Tuning a nanobody against a bacterial dTTP/UTP pyrophosphatase

The target is a bacterial dTTP/UTP pyrophosphatase: MRIILASKSPRRIELLRSLGLDIEICPADVDENIDEVTEKPHEAVTLLASRKAQAIAQKLCDPAALIIAADTLVYKDKTLLGKPRDEDEAFSMLRALSGDQHSVYTGICVAYGGKFAKKAVETAVFFRNLSDDEIENYVKSGEPMDKAGAYGIQGRACLFVKGIEGDYFNVVGLPLTELFEMIKESFGISYDQMI

The starting nanobody (VHH) is: EVQLVESGGGLVQPGGSLRLSCAASGFSISSYNMAWFRQAPGKEREFVAESNVYGVTTYGASVVGRFTMSRDDSKNTVYLQMNSLRAEDTAVYYCAAVQYGTDWEFADYWGQGTLVTVSS

Folding the sequences together gives this model.
């Protein structure tokens, strides 16, 4: 079976390969501008994931390929936080997350056999209080710059997280249980058939 | 009495938008997979979209990115938001309900259909 990951995220690549999948990486360069941040973060992440899956499906023109796409956003105080544009924005994002709860949403979209299945997954994340010095040092490391909400739970920011409620892999960037259940329910393809 | 009643169809110009509704009575949609199908004159019925009980929505390739299906279990209603409409979207649109994990014969409710015409 031909399996395509429509993402250049090293974290998503590693997660799927650790499960024994033989994946092709085909990054989608799509318009991530929604123009309007909806009040519904689940709609935002599924729209972005769907755009990536559509772009690769059109490029390949192979309905027998199973295409996986995802998009991750952080949601805090009715605001969607994507990747910071610069270090000042990274600092502001981390300051806003400090000492409080936020949500991580990942949208997943799978294209197969001329159909597109999609879903959003939410995980609650709790930060301890962060000092300005901690935030400054983390931002200077460069780790925040390619991550929604300016942090990655697998990196040095693991020291910021008091706990989570939900799927840890969703916070990493790919909700594995929900993804494979969606593939089985929508397309009749089990994990065992994919390895 | 089980009924699925579609509404919101009509005449619209290419590039326009319509929102279809399907109100269910006589059963609760919360335990059903809900779907939209369409049939143009002289053509076979075509799958448009499905919303399952686990929060997955599925779309046909011809409508993905333009159509959005949603459900409101508290109103016992499903919706189809149709944007960027094209002449090829002209069809009678049907709402359907099926039970999760069963074949067509077990959850076999269909609406009467609502006509959507996309023409200048």
């Amino acid at each position: 079976m031909r399996i395509i990951l429509a993402s250049k995220s090293p974290r998503r690549i590693e997660l799927l390969r650790s499960l024994g999948l033989d994946i092709e990486i085909c990054p989608a360069d799509v318009d991530e501008n929604i123009d309007e941040v909806t009040e519904k973060p689940h709609e935002a992440v599924t729209l972005l994931a769907s755009r990536k899956a559509q772009a690769i499906a059109q490029k390949l023109c192979d309905p027998a390929a199973l295409i996986i796409a995802a998009d991750t956003l952080v949601y805090k105080d009715k605001t969607l936080l994507g990747k910071p544009r610069d270090e000042d924005e990274a600092f502001s994002m981390l300051r806003a997350l400090s000492g409080d709860q936020h949500s991580v949403y990942t949208g997943i979209c799978v294209a197969y056999g001329g159909k597109f299945a999609k879903k959003a997954v939410e995980t609650a994340v709790f930060f301890r209080n962060l000092s300005d010095d901690e935030i400054e040092n983390y931002v200077k490391s460069g780790e925040p710059m390619d991550k929604a909400g300016a942090y990655g739970i697998q990196g040095r920011a693991c020291l910021f997280v008091k706990g989570i409620e939900g799927d840890y892999f969703n916070v990493v960037g790919l909700p594995l249980t929900e993804l494979f259940e969606m593939i089985k329910e929508s397309f009749g393809i089990s994990y065992d058939q994919m390895i | 009495e089980v009924q699925l009643v579609e509404s919101g169809g009509g005449l619209v110009q290419p590039g326009g938008s319509l929102r279809l509704s399907c109100a269910a009575s006589g059963f609760s949609i919360s335990s059903y997979n809900m779907a939209w199908f369409r049939q143009a004159p002289g053509k076979e019925r075509e799958f448009v979209a499905e919303s399952n009980v686990y929060g997955v929505t599925t779309y046909g390739a011809s409508v993905v990115g333009r159509f959005t299906m949603s459900r409101d279990d508290s109103k016992n209603t499903v919706y189809l938001q149709m944007n960027s409409l094209r002449a090829e979207d002209t069809a009678v649109y049907y709402c359907a309900a099926v039970q999760y994990g069963t074949d067509w014969e077990f959850a076999d409710y269909w609406g009467q259909g609502t006509l959507v015409t996309v023409s200048s």

The site combines a target strand, K115 to K119, the preceding G114, and helical residues including Q54, E178, M182, E185 and S186. Initially, the binder's T57 and Y59 in CDR2 and its framework residue A61 make backbone hydrogen bonds with the target's K118, F116 and G114, respectively. Numbering is sequential along each chain, with no antibody scheme applied. All structures and effects on binding described here are computed, not measured.

The first design carries T58Y, at a CDR2 threonine that rests against the target's K115 and A117. The mutation is predicted to be strongly deleterious and is dropped. No reliable pose emerges, so the idea that the ring is too big to fit is only an inference.

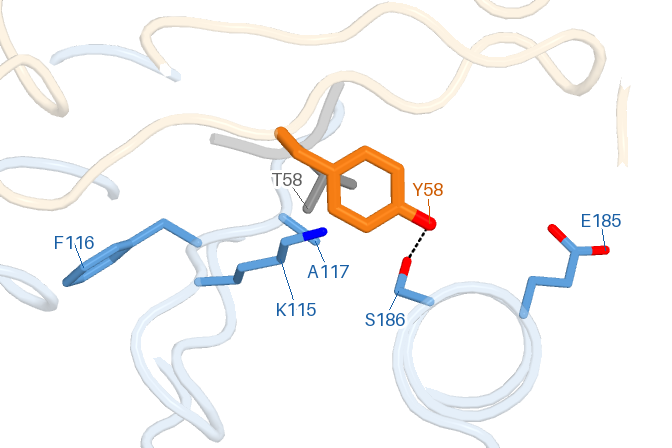
T58Y with target K115, A117 and S186, showing the old side chain in gray, the new one in orange and target residues in blue. Only one of the repeated predictions is pictured each time, with dashes for its possible hydrogen bonds; a bond that most other predictions lack is treated as absent in the text.

Y54R and T57A are tried together in CDR2, where the Y54 backbone bonds to target K119 and T57 pairs with target K118. This design is predicted to bind better and becomes the parent sequence. R54 forms a salt bridge with target E185, while A57 loses the backbone bond. Other contacts shift too, with binder E50 gaining a salt bridge to target K115. The new charge pairs may outweigh the losses, though this design cannot separate the two mutations.

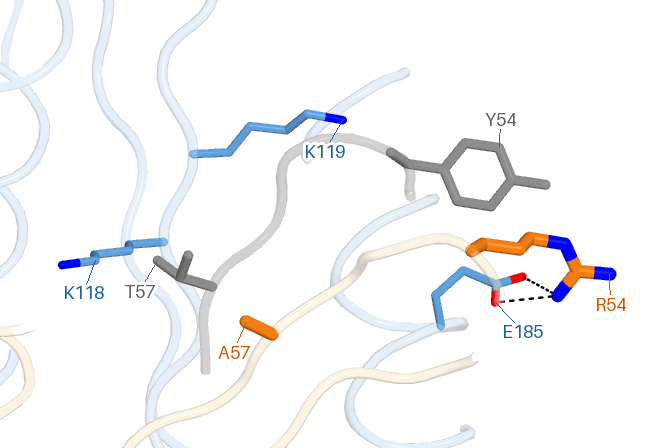
Y54R and T57A with target K118, K119 and E185.

T58I changes a threonine that, in this parent sequence, lies against target S186 and F187. The predicted effect is negative, so threonine stays. Isoleucine touches target K115, A117 and S186, but the binder's E50 loses its salt bridge, perhaps because the extra bulk displaces the lysine.

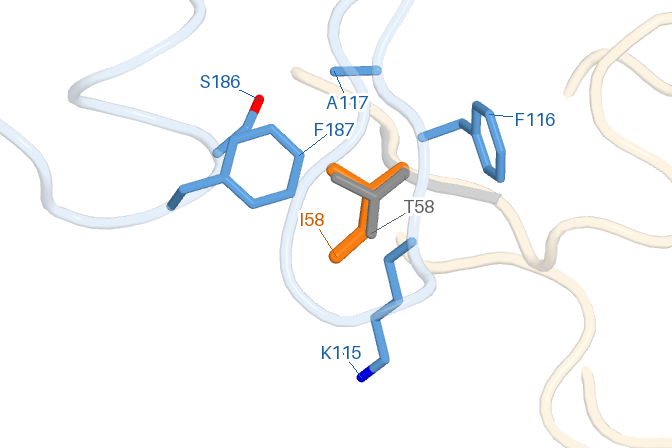
T58I with target K115, A117, S186 and F187.

The next design combines A57T with Q99E. Binder A57 only grazes the target, and Q99, in CDR3, has no lasting contact. The pair is predicted to be strongly beneficial, and both mutations are carried forward. T57 recovers the backbone bond to target K118. Binder R54 adds a salt bridge to target E178 and a backbone bond to K119, despite approaching that lysine's positive charge, while binder E50 loses its salt bridge. Restored strand pairing is a plausible cause, but E99, still without a steady partner, could contribute from a distance.

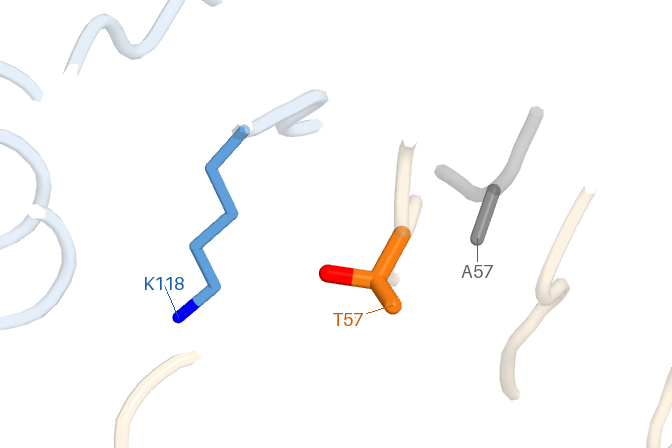
A57T with target K118.

T57L replaces the threonine whose backbone pairs with target K118. It is predicted to be neutral and is not adopted. Leucine keeps the bond, which involves only main-chain atoms, so the threonine hydroxyl appears dispensable.

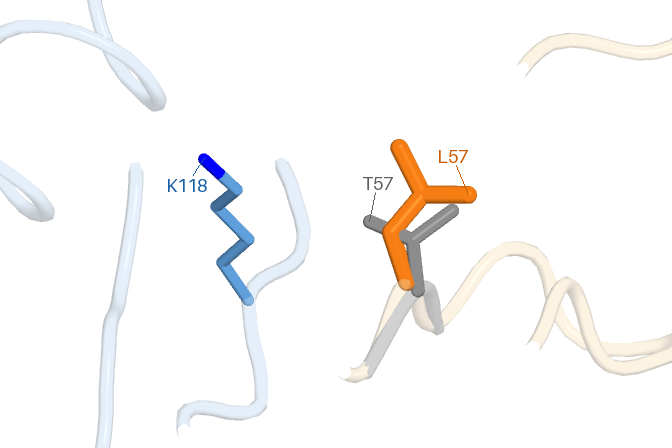
T57L beside target K118.

N52K and T57E alter two CDR2 residues, one hydrogen bonded to target E185 and the other paired with target K118. The design is predicted to bind worse than the parent sequence. K52 touches E185 without the hydrogen bond, and E57 keeps the backbone pairing. Neither forms a salt bridge, which suggests that placing opposite charges nearby is not enough without suitable geometry.

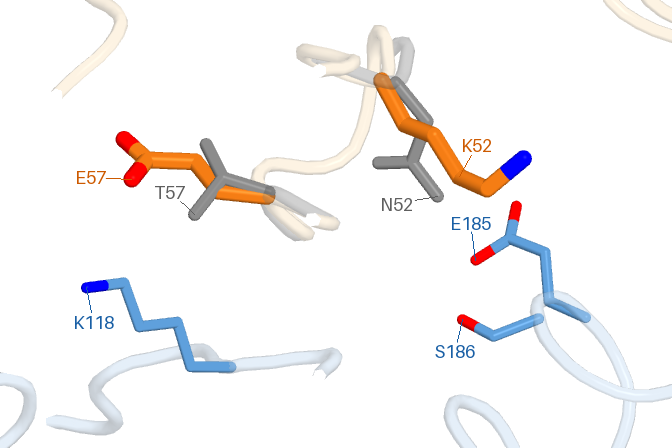
N52K and T57E with target K118, E185 and S186.

T58Q puts a longer, polar side chain where threonine sits against target K115 and A117. The predicted effect is strongly negative. Glutamine reaches the backbone of target S186 with a hydrogen bond but leaves A117, and the binder's N52 and R54 lose their hydrogen bonds to target E185 and K119. Accommodating it seems to cost more than the new contacts return.

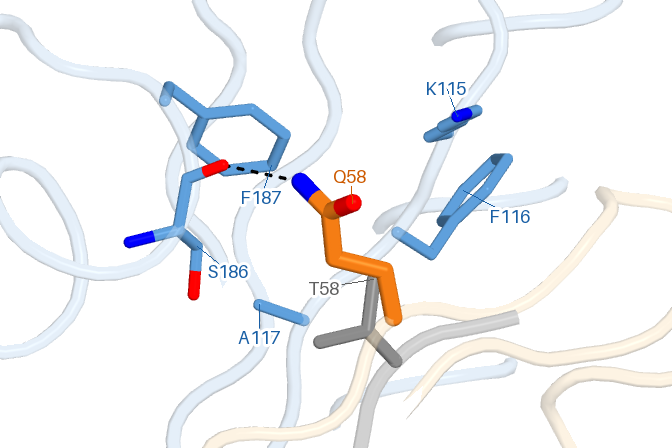
T58Q with target K115, A117 and S186.

Y59I replaces a tyrosine that pairs with the backbone of target F116 and leans on K118. Predicted binding is essentially unchanged, and the parent sequence stays. Isoleucine keeps the backbone bond, while binder T57 takes up contact with K118, possibly compensating for the missing ring.

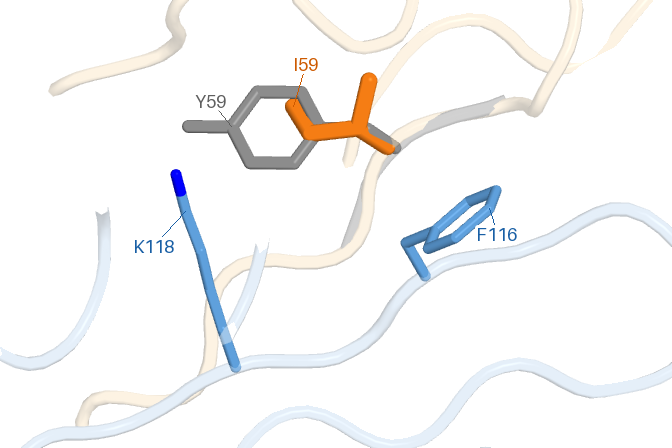
Y59I with target F116 and K118.

G55R comes with T57V. In CDR2, G55 only brushes target K118 and K119, while T57 bonds to the K118 backbone. Together the mutations are predicted to be deleterious. V57 keeps that bond and R55 makes little contact, but binder N52 loses its bond to target E185, and binder R54 its bridge to E178. An extra positive charge near two target lysines may unsettle the loop, though valine could share the blame.

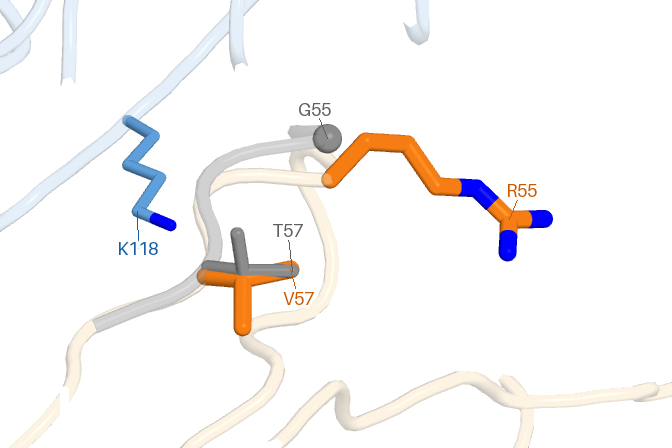
G55R and T57V with target K118.

R54Y restores the original tyrosine in place of the arginine that bridges target E178 and E185. The design is predicted to bind much worse. The backbone bond to target K119 survives, but both salt bridges go, as does the hydrogen bond from binder N52. This single mutation isolates the value of the arginine, most likely its charge and reach.

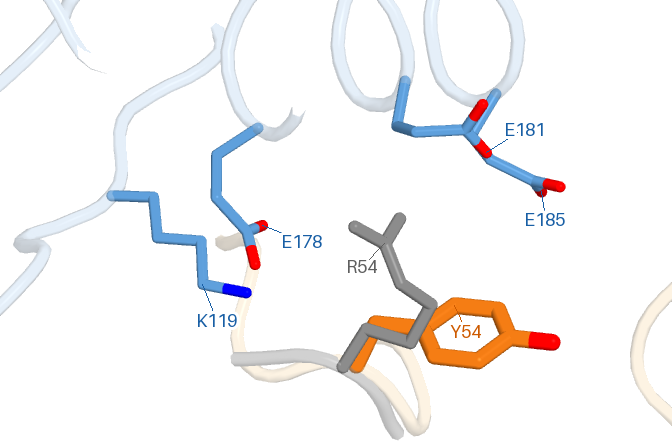
R54Y with target K119, E178, E181 and E185.

T58V swaps a hydroxyl for a methyl on the side chain touching target K115 and A117. It is predicted to be beneficial and joins the parent sequence. The contacts are the same, so the gain probably comes from a more hydrophobic group of similar shape meeting the alanine and the lysine's aliphatic stem. Tyrosine, glutamine and isoleucine are all larger, which may be why they fare worse.

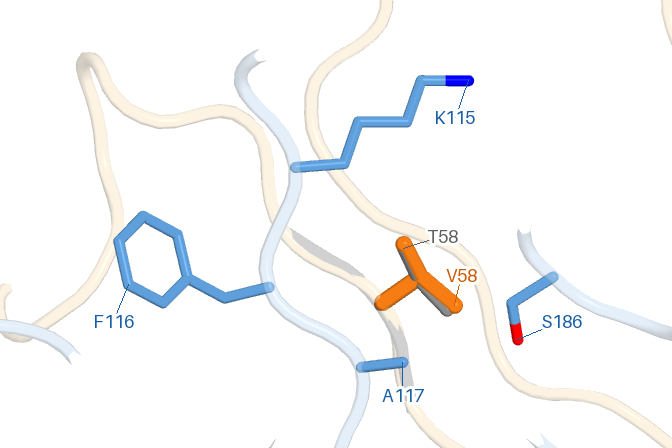
T58V with target K115, F116, A117 and S186.

R54Y is now paired with V56E. The arginine bridges the two target glutamates, and V56, in CDR2, nestles against target K119 and M182. The predicted effect is strongly negative, and the complex cannot be modelled with confidence. Removing a positive charge and adding a negative one near an acidic helix is a plausible explanation.

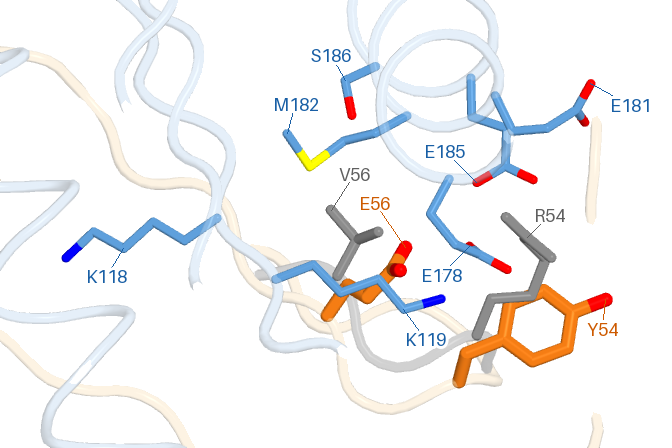
R54Y and V56E laid onto the earlier design's pose, with target K119, E178, M182 and E185.

G55Y and Y59V change the glycine that skims target K118 and K119 and the tyrosine that contacts F116 and K118. This combination is predicted to bind worse. Y55 adds almost no contact, and V59 keeps its backbone bond but gives up K118. Since the neutral Y59I shows the same pattern, the contacts do not explain the decline.

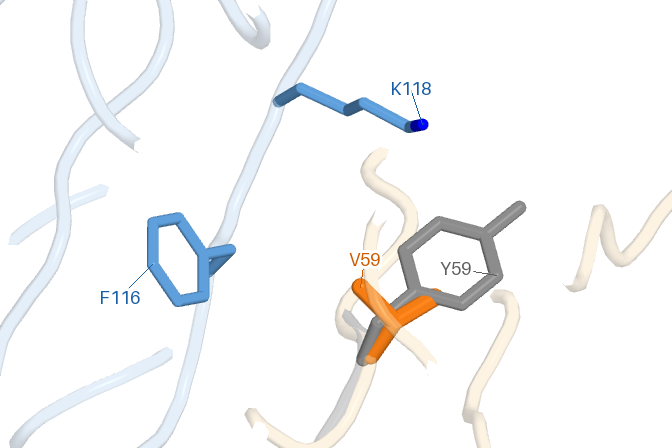
Y59V with target F116 and K118.

R54Y is tried alone on the parent sequence containing V58, again replacing the partner of target E178 and E185. It is predicted to be strongly deleterious. As before, the salt bridges and the binder's N52 hydrogen bond disappear, and valine at 58 evidently cannot make up for them.

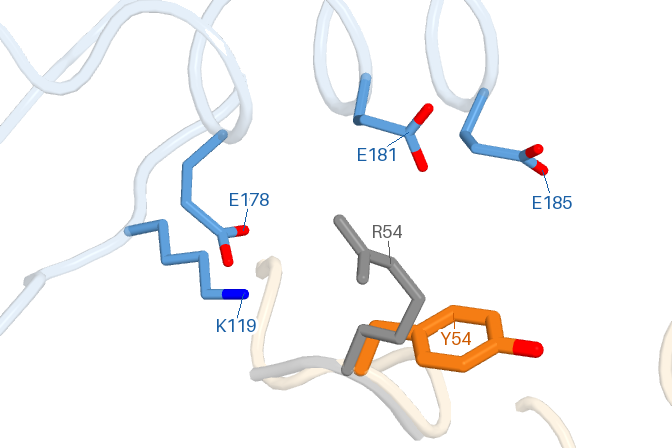
R54Y beside target K119, E178, E181 and E185.

T57G removes the side chain from the residue paired with target K118. The predicted effect is negative. Because the backbone bond persists, the cost may lie in glycine's flexibility, which makes a strand harder to hold in shape.

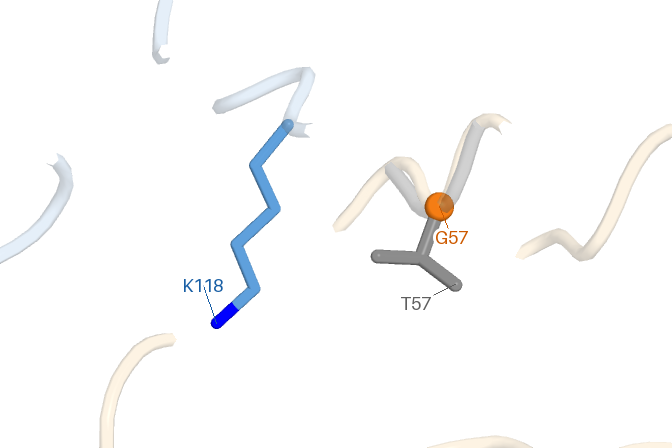
T57G with target K118.

G55Q adds a polar side chain where glycine hardly meets target K118 and K119. The mutation is predicted to be neutral, and glycine is retained. Glutamine makes just as little contact, suggesting that this position has little to offer directly.

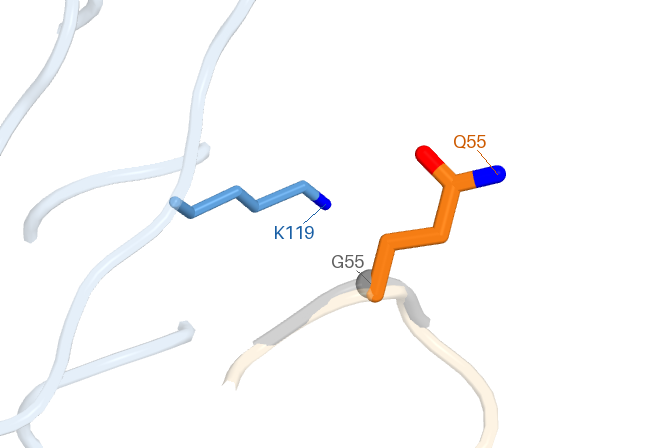
G55Q with target K119.

T57W and Y59F change the residues paired with the backbones of target K118 and F116. The design is predicted to bind about as well as the parent sequence, which is kept. Both bonds remain and both rings lie against K118, so there appears to be room for bulk at 57 and little need for the hydroxyl at 59.

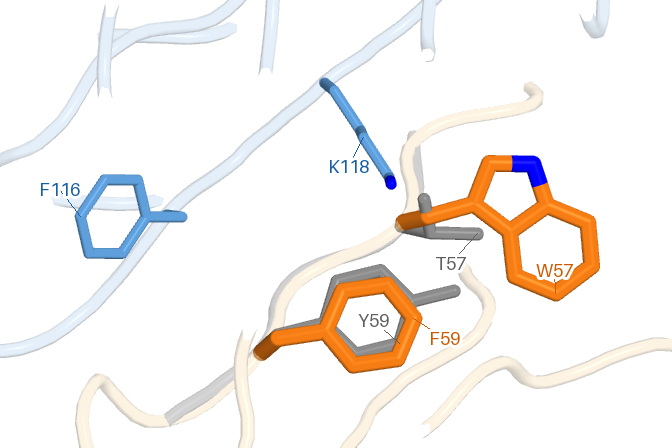
T57W and Y59F with target F116 and K118.

R54W and V56H replace the arginine bridging target E178 and E185 and the valine touching K119 and M182. The pair is predicted to bind much worse. W54 barely reaches the target, H56 lies against target E185, and binder T57 loses its backbone bond. Lost charge pairing and added bulk probably shift the loop, although their shares cannot be separated.

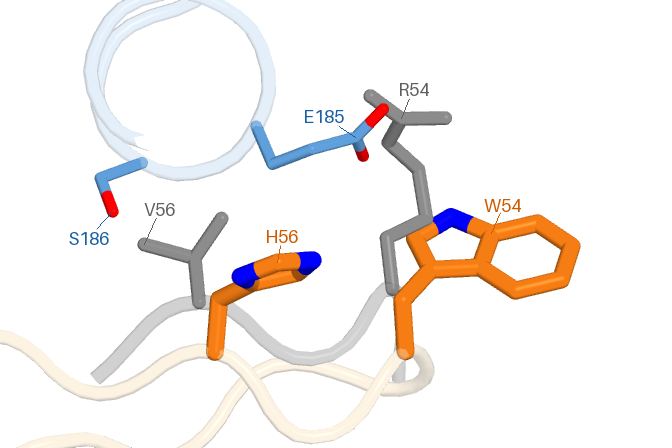
R54W and V56H with target E185 and S186, the old binder laid onto the new pose.

The best design overall carries Y54R, T58V and Q99E. It has a confidently modelled interface and is predicted to bind much better than the starting nanobody: EVQLVESGGGLVQPGGSLRLSCAASGFSISSYNMAWFRQAPGKEREFVAESNVRGVTVYGASVVGRFTMSRDDSKNTVYLQMNSLRAEDTAVYYCAAVEYGTDWEFADYWGQGTLVTVSS

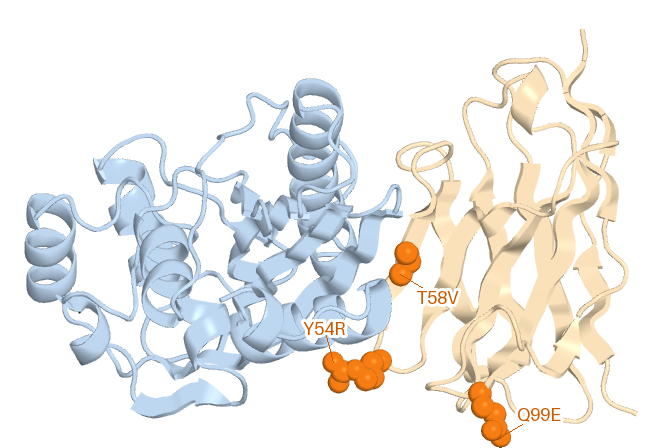
The final complex, with the target in pale blue, the binder in pale orange and side chains that differ from the start as orange spheres.

For this target, the predictions favor a binder that pairs its backbone with the target's G114 to K119 segment, through positions 57, 59 and 61, while reaching the acidic helix. Arginine is favored at binder position 54, where it bridges target E178 and E185, and the binder's N52 and Y100 also hydrogen bond to E185. Position 58 does best with a small hydrophobic side chain, valine. Binder V56 covers target K119 and M182, though neither it nor E99 is tested alone.

There is more freedom at binder positions 57, where threonine, leucine and tryptophan are tolerated, and 59, which accepts tyrosine, phenylalanine or isoleucine. Glycine or glutamine serves at 55. The predictions argue against aromatic residues at 54, side chains larger than valine at 58 and glycine at 57. With less certainty, since they appear only in double mutants, they also disfavor lysine at 52, arginine or tyrosine at 55, and glutamate or histidine at 56.